A small protein whose sequence mixes charged, polar and oily side chains poses an awkward chemical problem. A binder has to cover nonpolar surface while replacing the hydrogen bonds to water that neighbouring groups give up. The target here was the iron transporter FeoC from Vibrio astriarenae, and the binder was a nanobody (VHH).

Target sequence: MIVSQLYEYICQQGTMSQAQLAQHFGVSADGIDAMLDIWIQKGKLSRLLDTNPITKKQSVRYAVTKDDGLSVTVTM

Starting nanobody: QVQLVESGGGLVQAGGSLRLSCAASGSVSTDNLTGWYRQAPGKQRELVATINYYGNTRYADSVKGRFTISRDNAKNTVYLQMNSLKPEDTAVYYCRHLQRGYRVIYEYWGQGTQVTVSS

Modelled complex:
Amino acid sequence: MIVSQLYEYICQQGTMSQAQLAQHFGVSADGIDAMLDIWIQKGKLSRLLDTNPITKKQSVRYAVTKDDGLSVTVTM
Amino acid sequence: QVQLVESGGGLVQAGGSLRLSCAASGSVSTDNLTGWYRQAPGKQRELVATINYYGNTRYADSVKGRFTISRDNAKNTVYLQMNSLKPEDTAVYYCRHLQRGYRVIYEYWGQGTQVTVSS
């Protein structure tokens, strides 16, 4: 089941970008986000949104939710 | 949206002190975690210290007892007091600010401020 495979892959790999997941699974970025939203609603994943300060372009990444409320893991 | 401005870097002799500032402006919320990361040439960026809105702190082992992170919520500013500086503390120091929104965590980085410790 692709929704569970997505979650398990993120657990194995750590923080993953939407683009990386779309490429790996051969699914659109919107499709990745829609499937992962199930896990985000359950509190098992966090959606990270950062904005390029020059272009104002946003990027989306996903990480397993940690018990400290917010992640302190370095994200590159 | 949040903007971060770091300041306070510079050149200092070993054993000296510097105080870094990270001022946040814009839509800053209370459910946040702000911290300092550093990157020396040819090395990966590493965590130095974090502080949440309520004042709870965490430090990398390499800086415990020498660095102190603090915050002034009225100014939306986080400080890193760096004492007993060593040449190995030489790096670009980046402020990272995380804050919780609806089903999303917003991540912001500052531009970086250079800290150089001479022997």

All structures and outcomes were computed, and none was measured experimentally. Residues are numbered sequentially along each chain, without an antibody numbering scheme, and belong to the binder unless marked as the target's. Each design was compared with its parent, the best design up to that point. The first parent, the starting nanobody, had no reliably predicted binding mode.

## Design 1: R96S

R96S, in CDR3, ranked lower than the parent. A long cation gave way to a small hydroxyl side chain, but neither version could be placed reliably on the target, so no contact explained the loss.

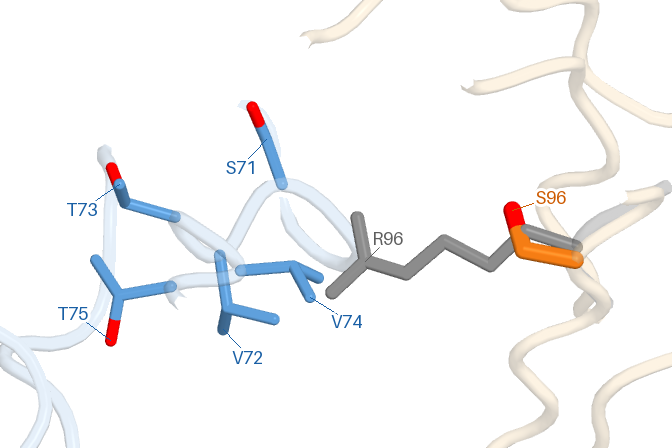
R96S near target residues S71 to T75, with the old side chain in gray, the new one in orange and the target's residues in blue. These views use one predicted model apiece and draw its polar contacts as dashes; the text goes by what most predictions agree on, which may be fewer bonds.

## Design 2: D31Y+R58H+Y106K

D31Y+R58H+Y106K, one change in each CDR, came out behind in the prediction. Redistributing charges and rings across the loops left the binding mode unresolved.

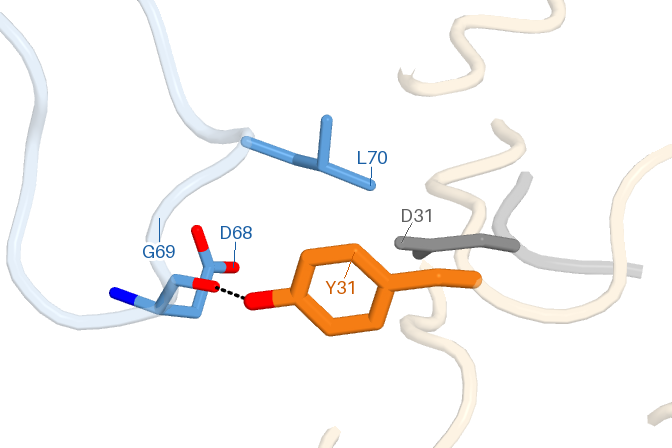
D31Y beside target D68, G69 and L70.

## Design 3: R58Y+R96K+I105E

R58Y+R96K+I105E was predicted to be deleterious. CDR2 traded a cation for a ring, while CDR3 kept its charge at 96 and exchanged a hydrophobe for an acid at 105. The placement remained too uncertain to suggest a cause.

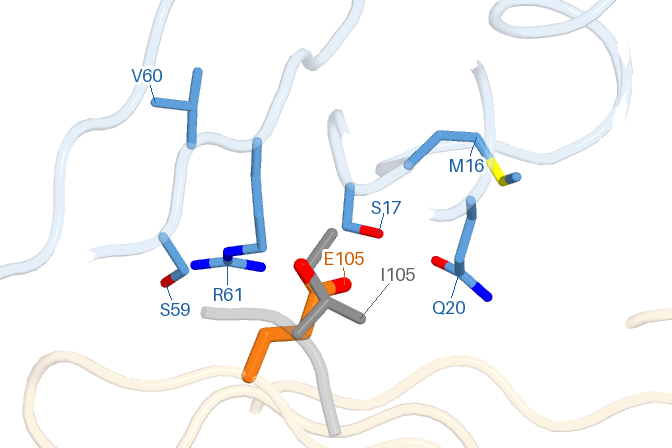
I105E, with the parent laid onto the new pose, near target M16, S17, Q20 and S59 to R61.

## Design 4: D31L+R100G+R103F

D31L+R100G+R103F gave a predicted loss. Removing an acid from CDR1 and two cations from CDR3 produced no dependable complex, and the starting nanobody remained the parent.

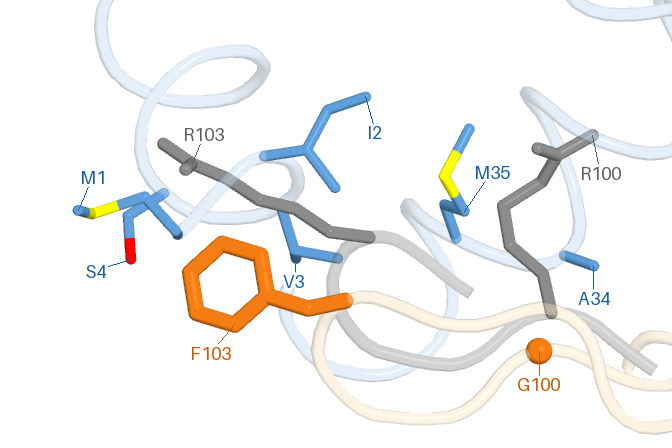
R103F and R100G, with the parent laid onto the new pose, near target M1 to S4, A34 and M35.

## Design 5: E107Y

E107Y, in CDR3, ranked far higher and became the parent. A well-defined complex now appeared, in which Y107 lay against target L48 and D50 and its backbone hydrogen-bonded to that of target L49 and T51. I105 made similar bonds to target R47 and L49, so CDR3 ran alongside a target strand, as in a β-sheet.

Glutamate has the same backbone groups as tyrosine, but its carboxylate would probably have been repelled by target D50. Removing that charge may have allowed the pairing.

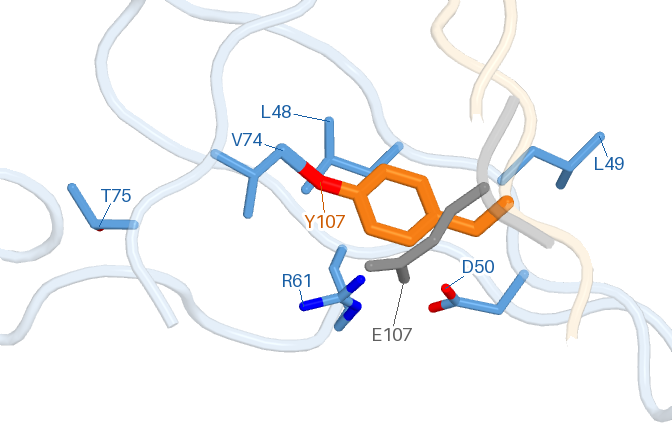
E107Y among target L48, L49, D50, R61, V74 and T75.

## Design 6: L33W+R96I+Y106W

A large predicted loss followed L33W+R96I+Y106W. In the parent, L33 of CDR1 rested on target L70, R96 grazed target V74 and Y106 lay against target L49. The variant had no reliable placement. The bulky tryptophans may have crowded the interface, although their effect could not be separated from that of R96I.

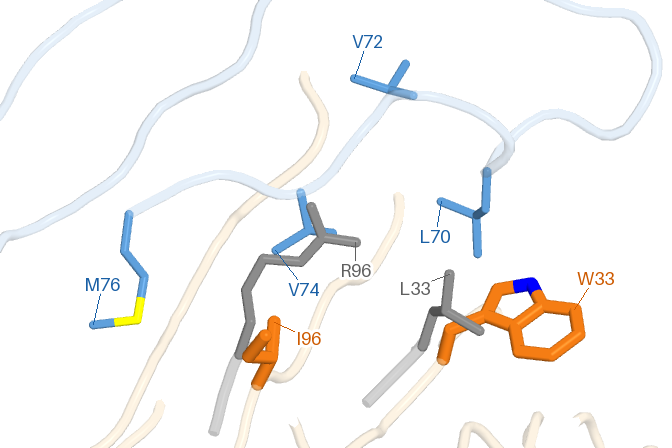
L33W and R96I near target L70, V72, V74 and M76.

## Design 7: N32W+V104W+I105S

N32W+V104W+I105S ranked far lower. N32 had only brushed target L70, V104 had leaned on target R47, and I105 had combined strand pairing with packing against target L48 and V72. No well-defined complex survived. Serine would supply little of that nonpolar surface, but either tryptophan could also have interfered.

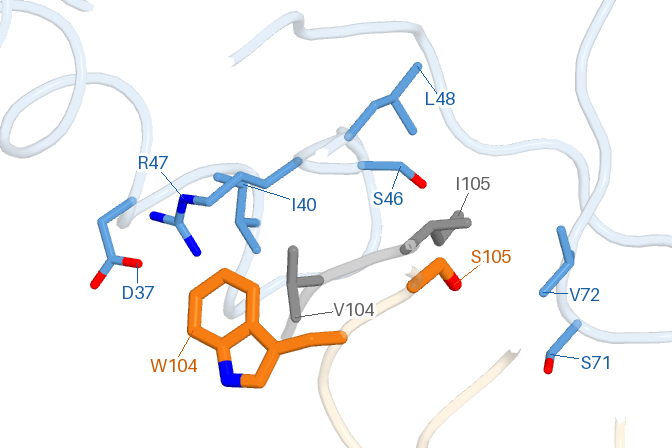
I105S and V104W, laid onto the parent's pose, near target D37, I40, S46 to L48, S71 and V72.

## Design 8: R96S+V104I+Y107E

R96S+V104I+Y107E was predicted to impair binding severely. The binding mode became uncertain, and with it the contacts of R96 with target V74, V104 with target R47, and Y107 with the target strand. Returning glutamate to 107 was the likeliest cause, since it undid design 5.

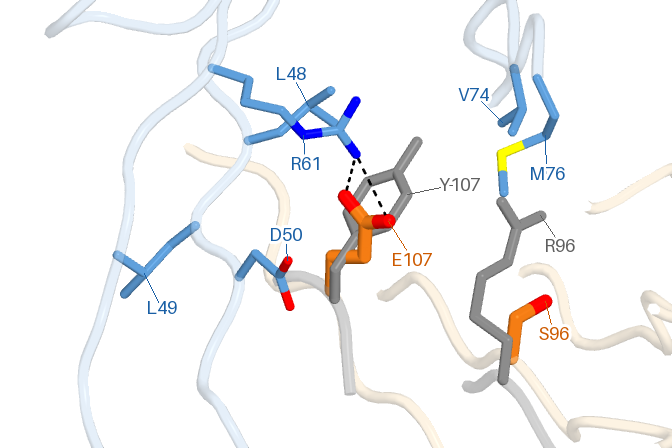
Y107E and R96S among target L48 to D50, R61, V74 and M76.

## Design 9: L33Y+L98P+R103D

L33Y+L98P+R103D came out far behind in the prediction. L33 and L98 had covered target L70 and V72 respectively, while R103 had touched target Q41 and made a backbone hydrogen bond to target R47. The variant could not be positioned with confidence. Extra bulk, a proline distorting CDR3 and a reversed charge were all possible causes.

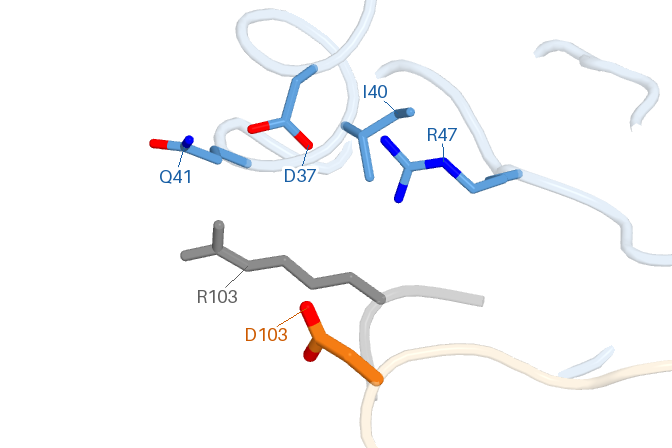
R103D, laid onto the parent's pose, near target D37, I40, Q41 and R47.

## Design 10: R100E+I105P+Y107F

R100E+I105P+Y107F, all in CDR3, was predicted to be strongly deleterious. R100 had hydrogen-bonded to the backbone of target S71, and I105 and Y107 had paired with the target strand. No dependable arrangement replaced these contacts. Proline lacks an amide hydrogen and so plausibly broke the pairing, though it was not tested alone.

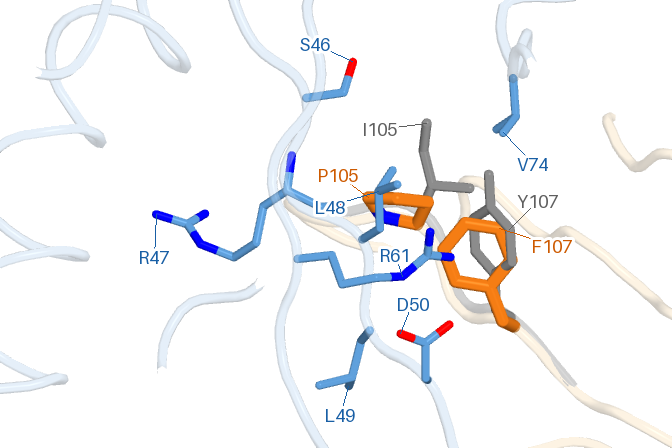
Y107F and I105P, laid onto the parent's pose, along target S46 to D50, with R61 and V74.

## Design 11: Y106N

Y106N was predicted to be neutral and was not carried forward. Tyrosine had packed against target L49, which asparagine scarcely reached. V104 picked up contact with that leucine, perhaps compensating for the missing ring.

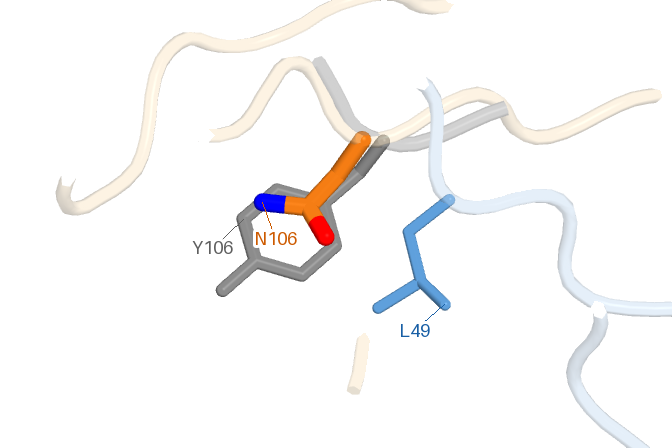
Y106N beside target L49.

## Design 12: L98Q

L98Q ranked far lower than the parent. Leucine had packed against target V72. Glutamine kept that contact, reached target V74 and hydrogen-bonded to the backbone of target T73, while W109 met target P53. These added contacts did not explain the loss. One possibility is that dehydrating an amide beside the valines cost more than the hydrogen bond returned.

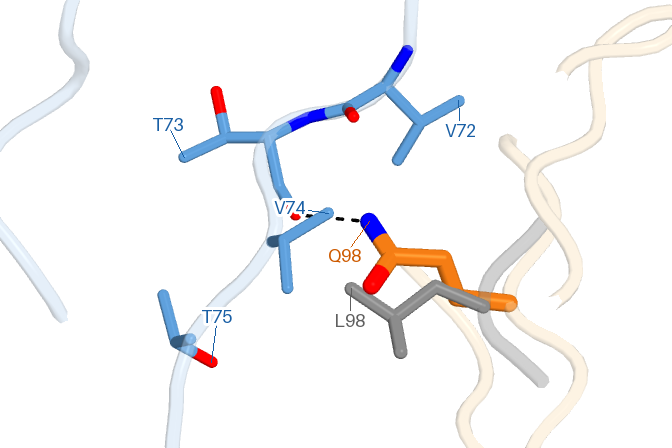
L98Q beside target V72 to T75.

## Design 13: Y108M

Y108M was predicted to impair binding. The ring had rested on target T51, which methionine only skimmed, and neighbouring Y107 lost contact with target L48. R100 gained a hydrogen bond to the backbone of target G69 and I105 reached target L70, but these apparently did not offset the looser packing along the strand.

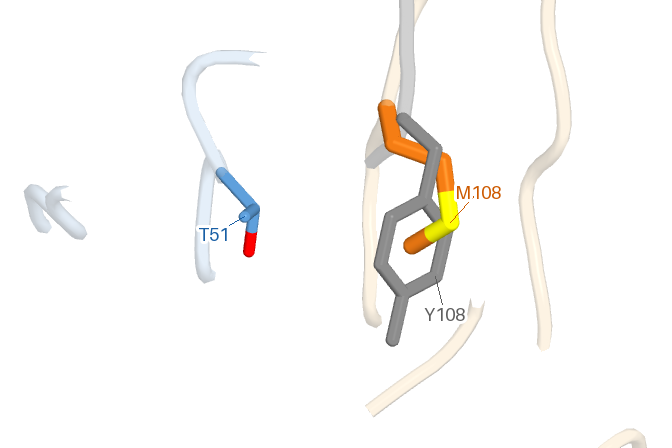
Y108M beside target T51.

## Design 14: L33I+V104Y+Y107N

L33I+V104Y+Y107N came out ahead in the prediction and became the parent. I33 still covered target L70. Where valine had met only target R47, Y104 spread across target R47, L49 and V60. N107 gave up the ring's contact with target L48 but preserved the backbone pairing and added a hydrogen bond to target D50, a natural partner for a neutral amide.

The binder also shifted. R103 left target Q41 and formed a salt bridge with target D33, and I105 lost its packing on target L48. Like charges drew close as well, R96 to target R61 and R103 to target R47. Broader packing and better polar matching may both have helped, but no single change could be credited.

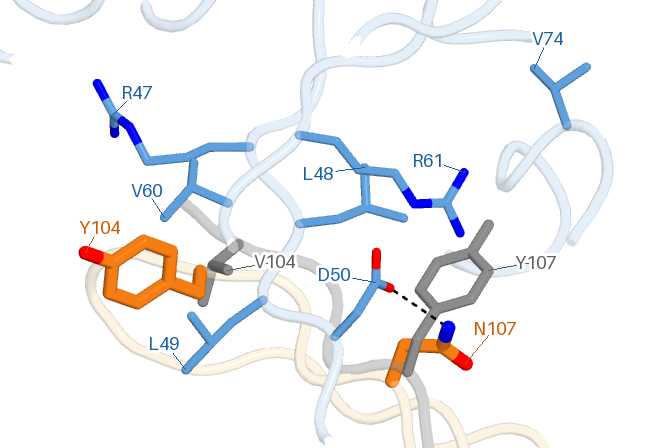
Y107N and V104Y along target R47 to D50, with V60, R61 and V74.

## Design 15: I33V+R100G+Y106E

I33V+R100G+Y106E brought a predicted gain, and all three changes were kept. V33 stayed on target L70. R100 had also lain on that leucine, whereas G100 lightly brushed target V72 to V74. E106 retained little of tyrosine's contact with target L49.

The smaller side chains thus offered little directly, but the binder moved. D31 in CDR1 now packed against target V72 and hydrogen-bonded to the backbone and side chain of target T73. These gains may have outweighed the lost packing of Y37 and R45 on target M76 and of R103 on target R47.

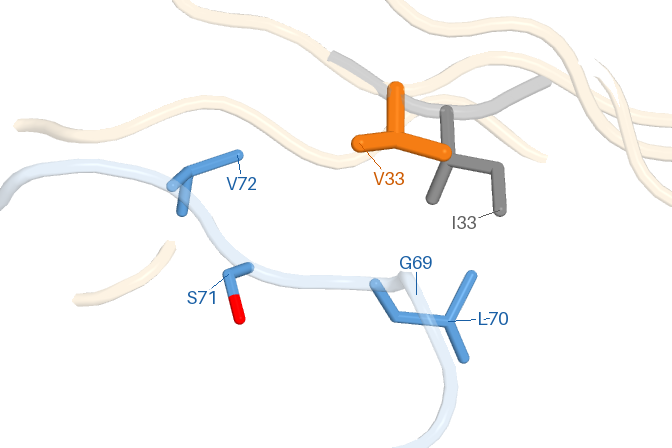
I33V beside target G69 to V72.

## Design 16: V33R

With V33R, the design fell far behind in the prediction. Valine had covered target L70, but arginine lay against target D68 and hydrogen-bonded to its backbone. D31 slid from target V72 and T73 to target L70 and S71. The long cation probably sacrificed a useful nonpolar contact and drew CDR1 out of register.

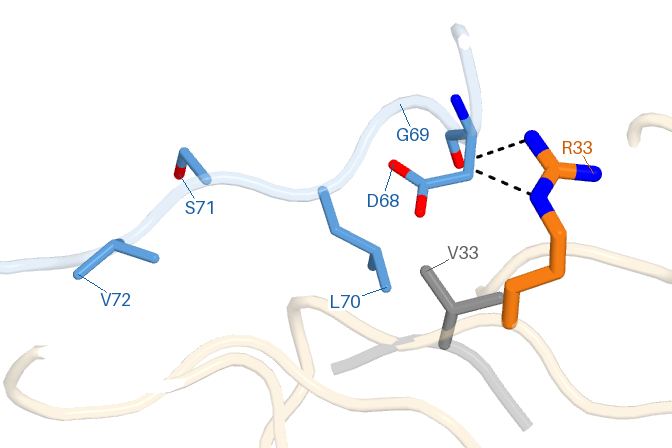
V33R beside target D68 to V72.

## Design 17: R58N+N107E+Y108I

R58N+N107E+Y108I ranked far lower. In the parent, R58 of CDR2 lay over target D68 and G69 and bonded to the former's backbone, N107 bonded to target D50, and Y108 covered target T51. The variant had no trustworthy placement. An acid at 107 was again suspect, although the other changes also removed contacting side chains.

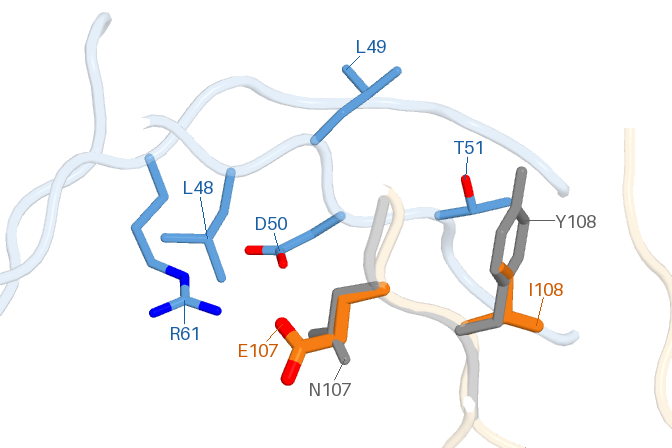
N107E and Y108I, laid onto the parent's pose, near target L48 to T51 and R61.

## Design 18: R96F

R96F produced a large predicted loss. It removed a positive charge near target R61 and added packing on target V72, both seemingly favorable. However, the binder shifted: Y37 and R45 reached target M76, R58 formed a salt bridge with target D68, and D31 lost its hold on target V72 and T73. As in design 16, displacing D31 may have cost more than the new contacts supplied.

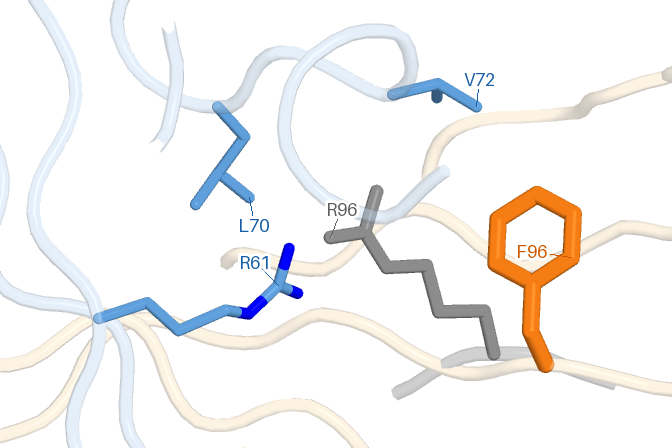
R96F near target R61, L70 and V72.

## What this target wants from a binder

Design 15 was the best overall and ranked far higher than the start, with a confidently predicted interface. It differed from the starting nanobody by L33V+R100G+V104Y+Y106E+E107N.

Final sequence: QVQLVESGGGLVQAGGSLRLSCAASGSVSTDNVTGWYRQAPGKQRELVATINYYGNTRYADSVKGRFTISRDNAKNTVYLQMNSLKPEDTAVYYCRHLQGGYRYIENYWGQGTQVTVSS

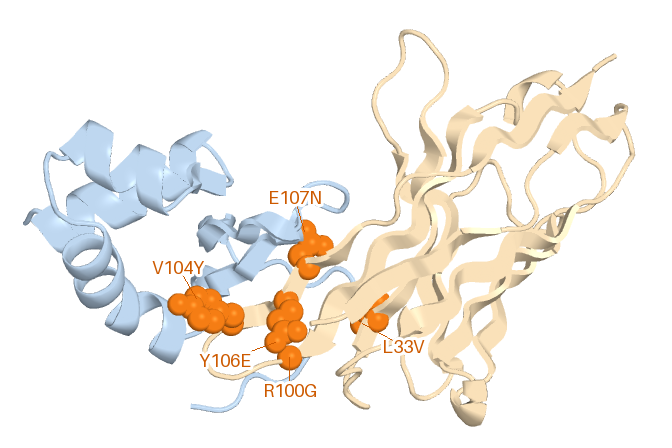
The whole final complex, with the target in pale blue, the binder in pale orange and the side chains that differ from the start as orange spheres.

The predictions favored a CDR3 that paired, through the backbone of positions 105 and 107, with the target strand from R47 to T51. They preferred an uncharged residue at 107 beside target D50, either tyrosine or asparagine. The best design supported this pairing with a branched hydrophobe at 105 and aromatic rings at 104 and 108, while 106 tolerated polar replacements. R103 added a salt bridge to target D33 and, like G101, backbone pairing with target T75.

On the target's C-terminal loop, the predictions favored an aliphatic residue at 33 against target L70, which T50 of CDR2 also covered. Polar contacts flanked this patch, with D31 hydrogen-bonded to target T73 and R58 to the backbone of target D68. Leucine was preferred to glutamine at 98, and arginine was best retained at 96 despite the nearby like charge.

The predictions argued against glutamate at 107, arginine at 33, phenylalanine or serine at 96 and methionine at 108. Serine and proline at 105 also looked unfavorable, though only in combination with other changes. Extra contacts brought no predicted benefit when they put a polar group in place of a packed hydrophobe or pulled D31 from its partners.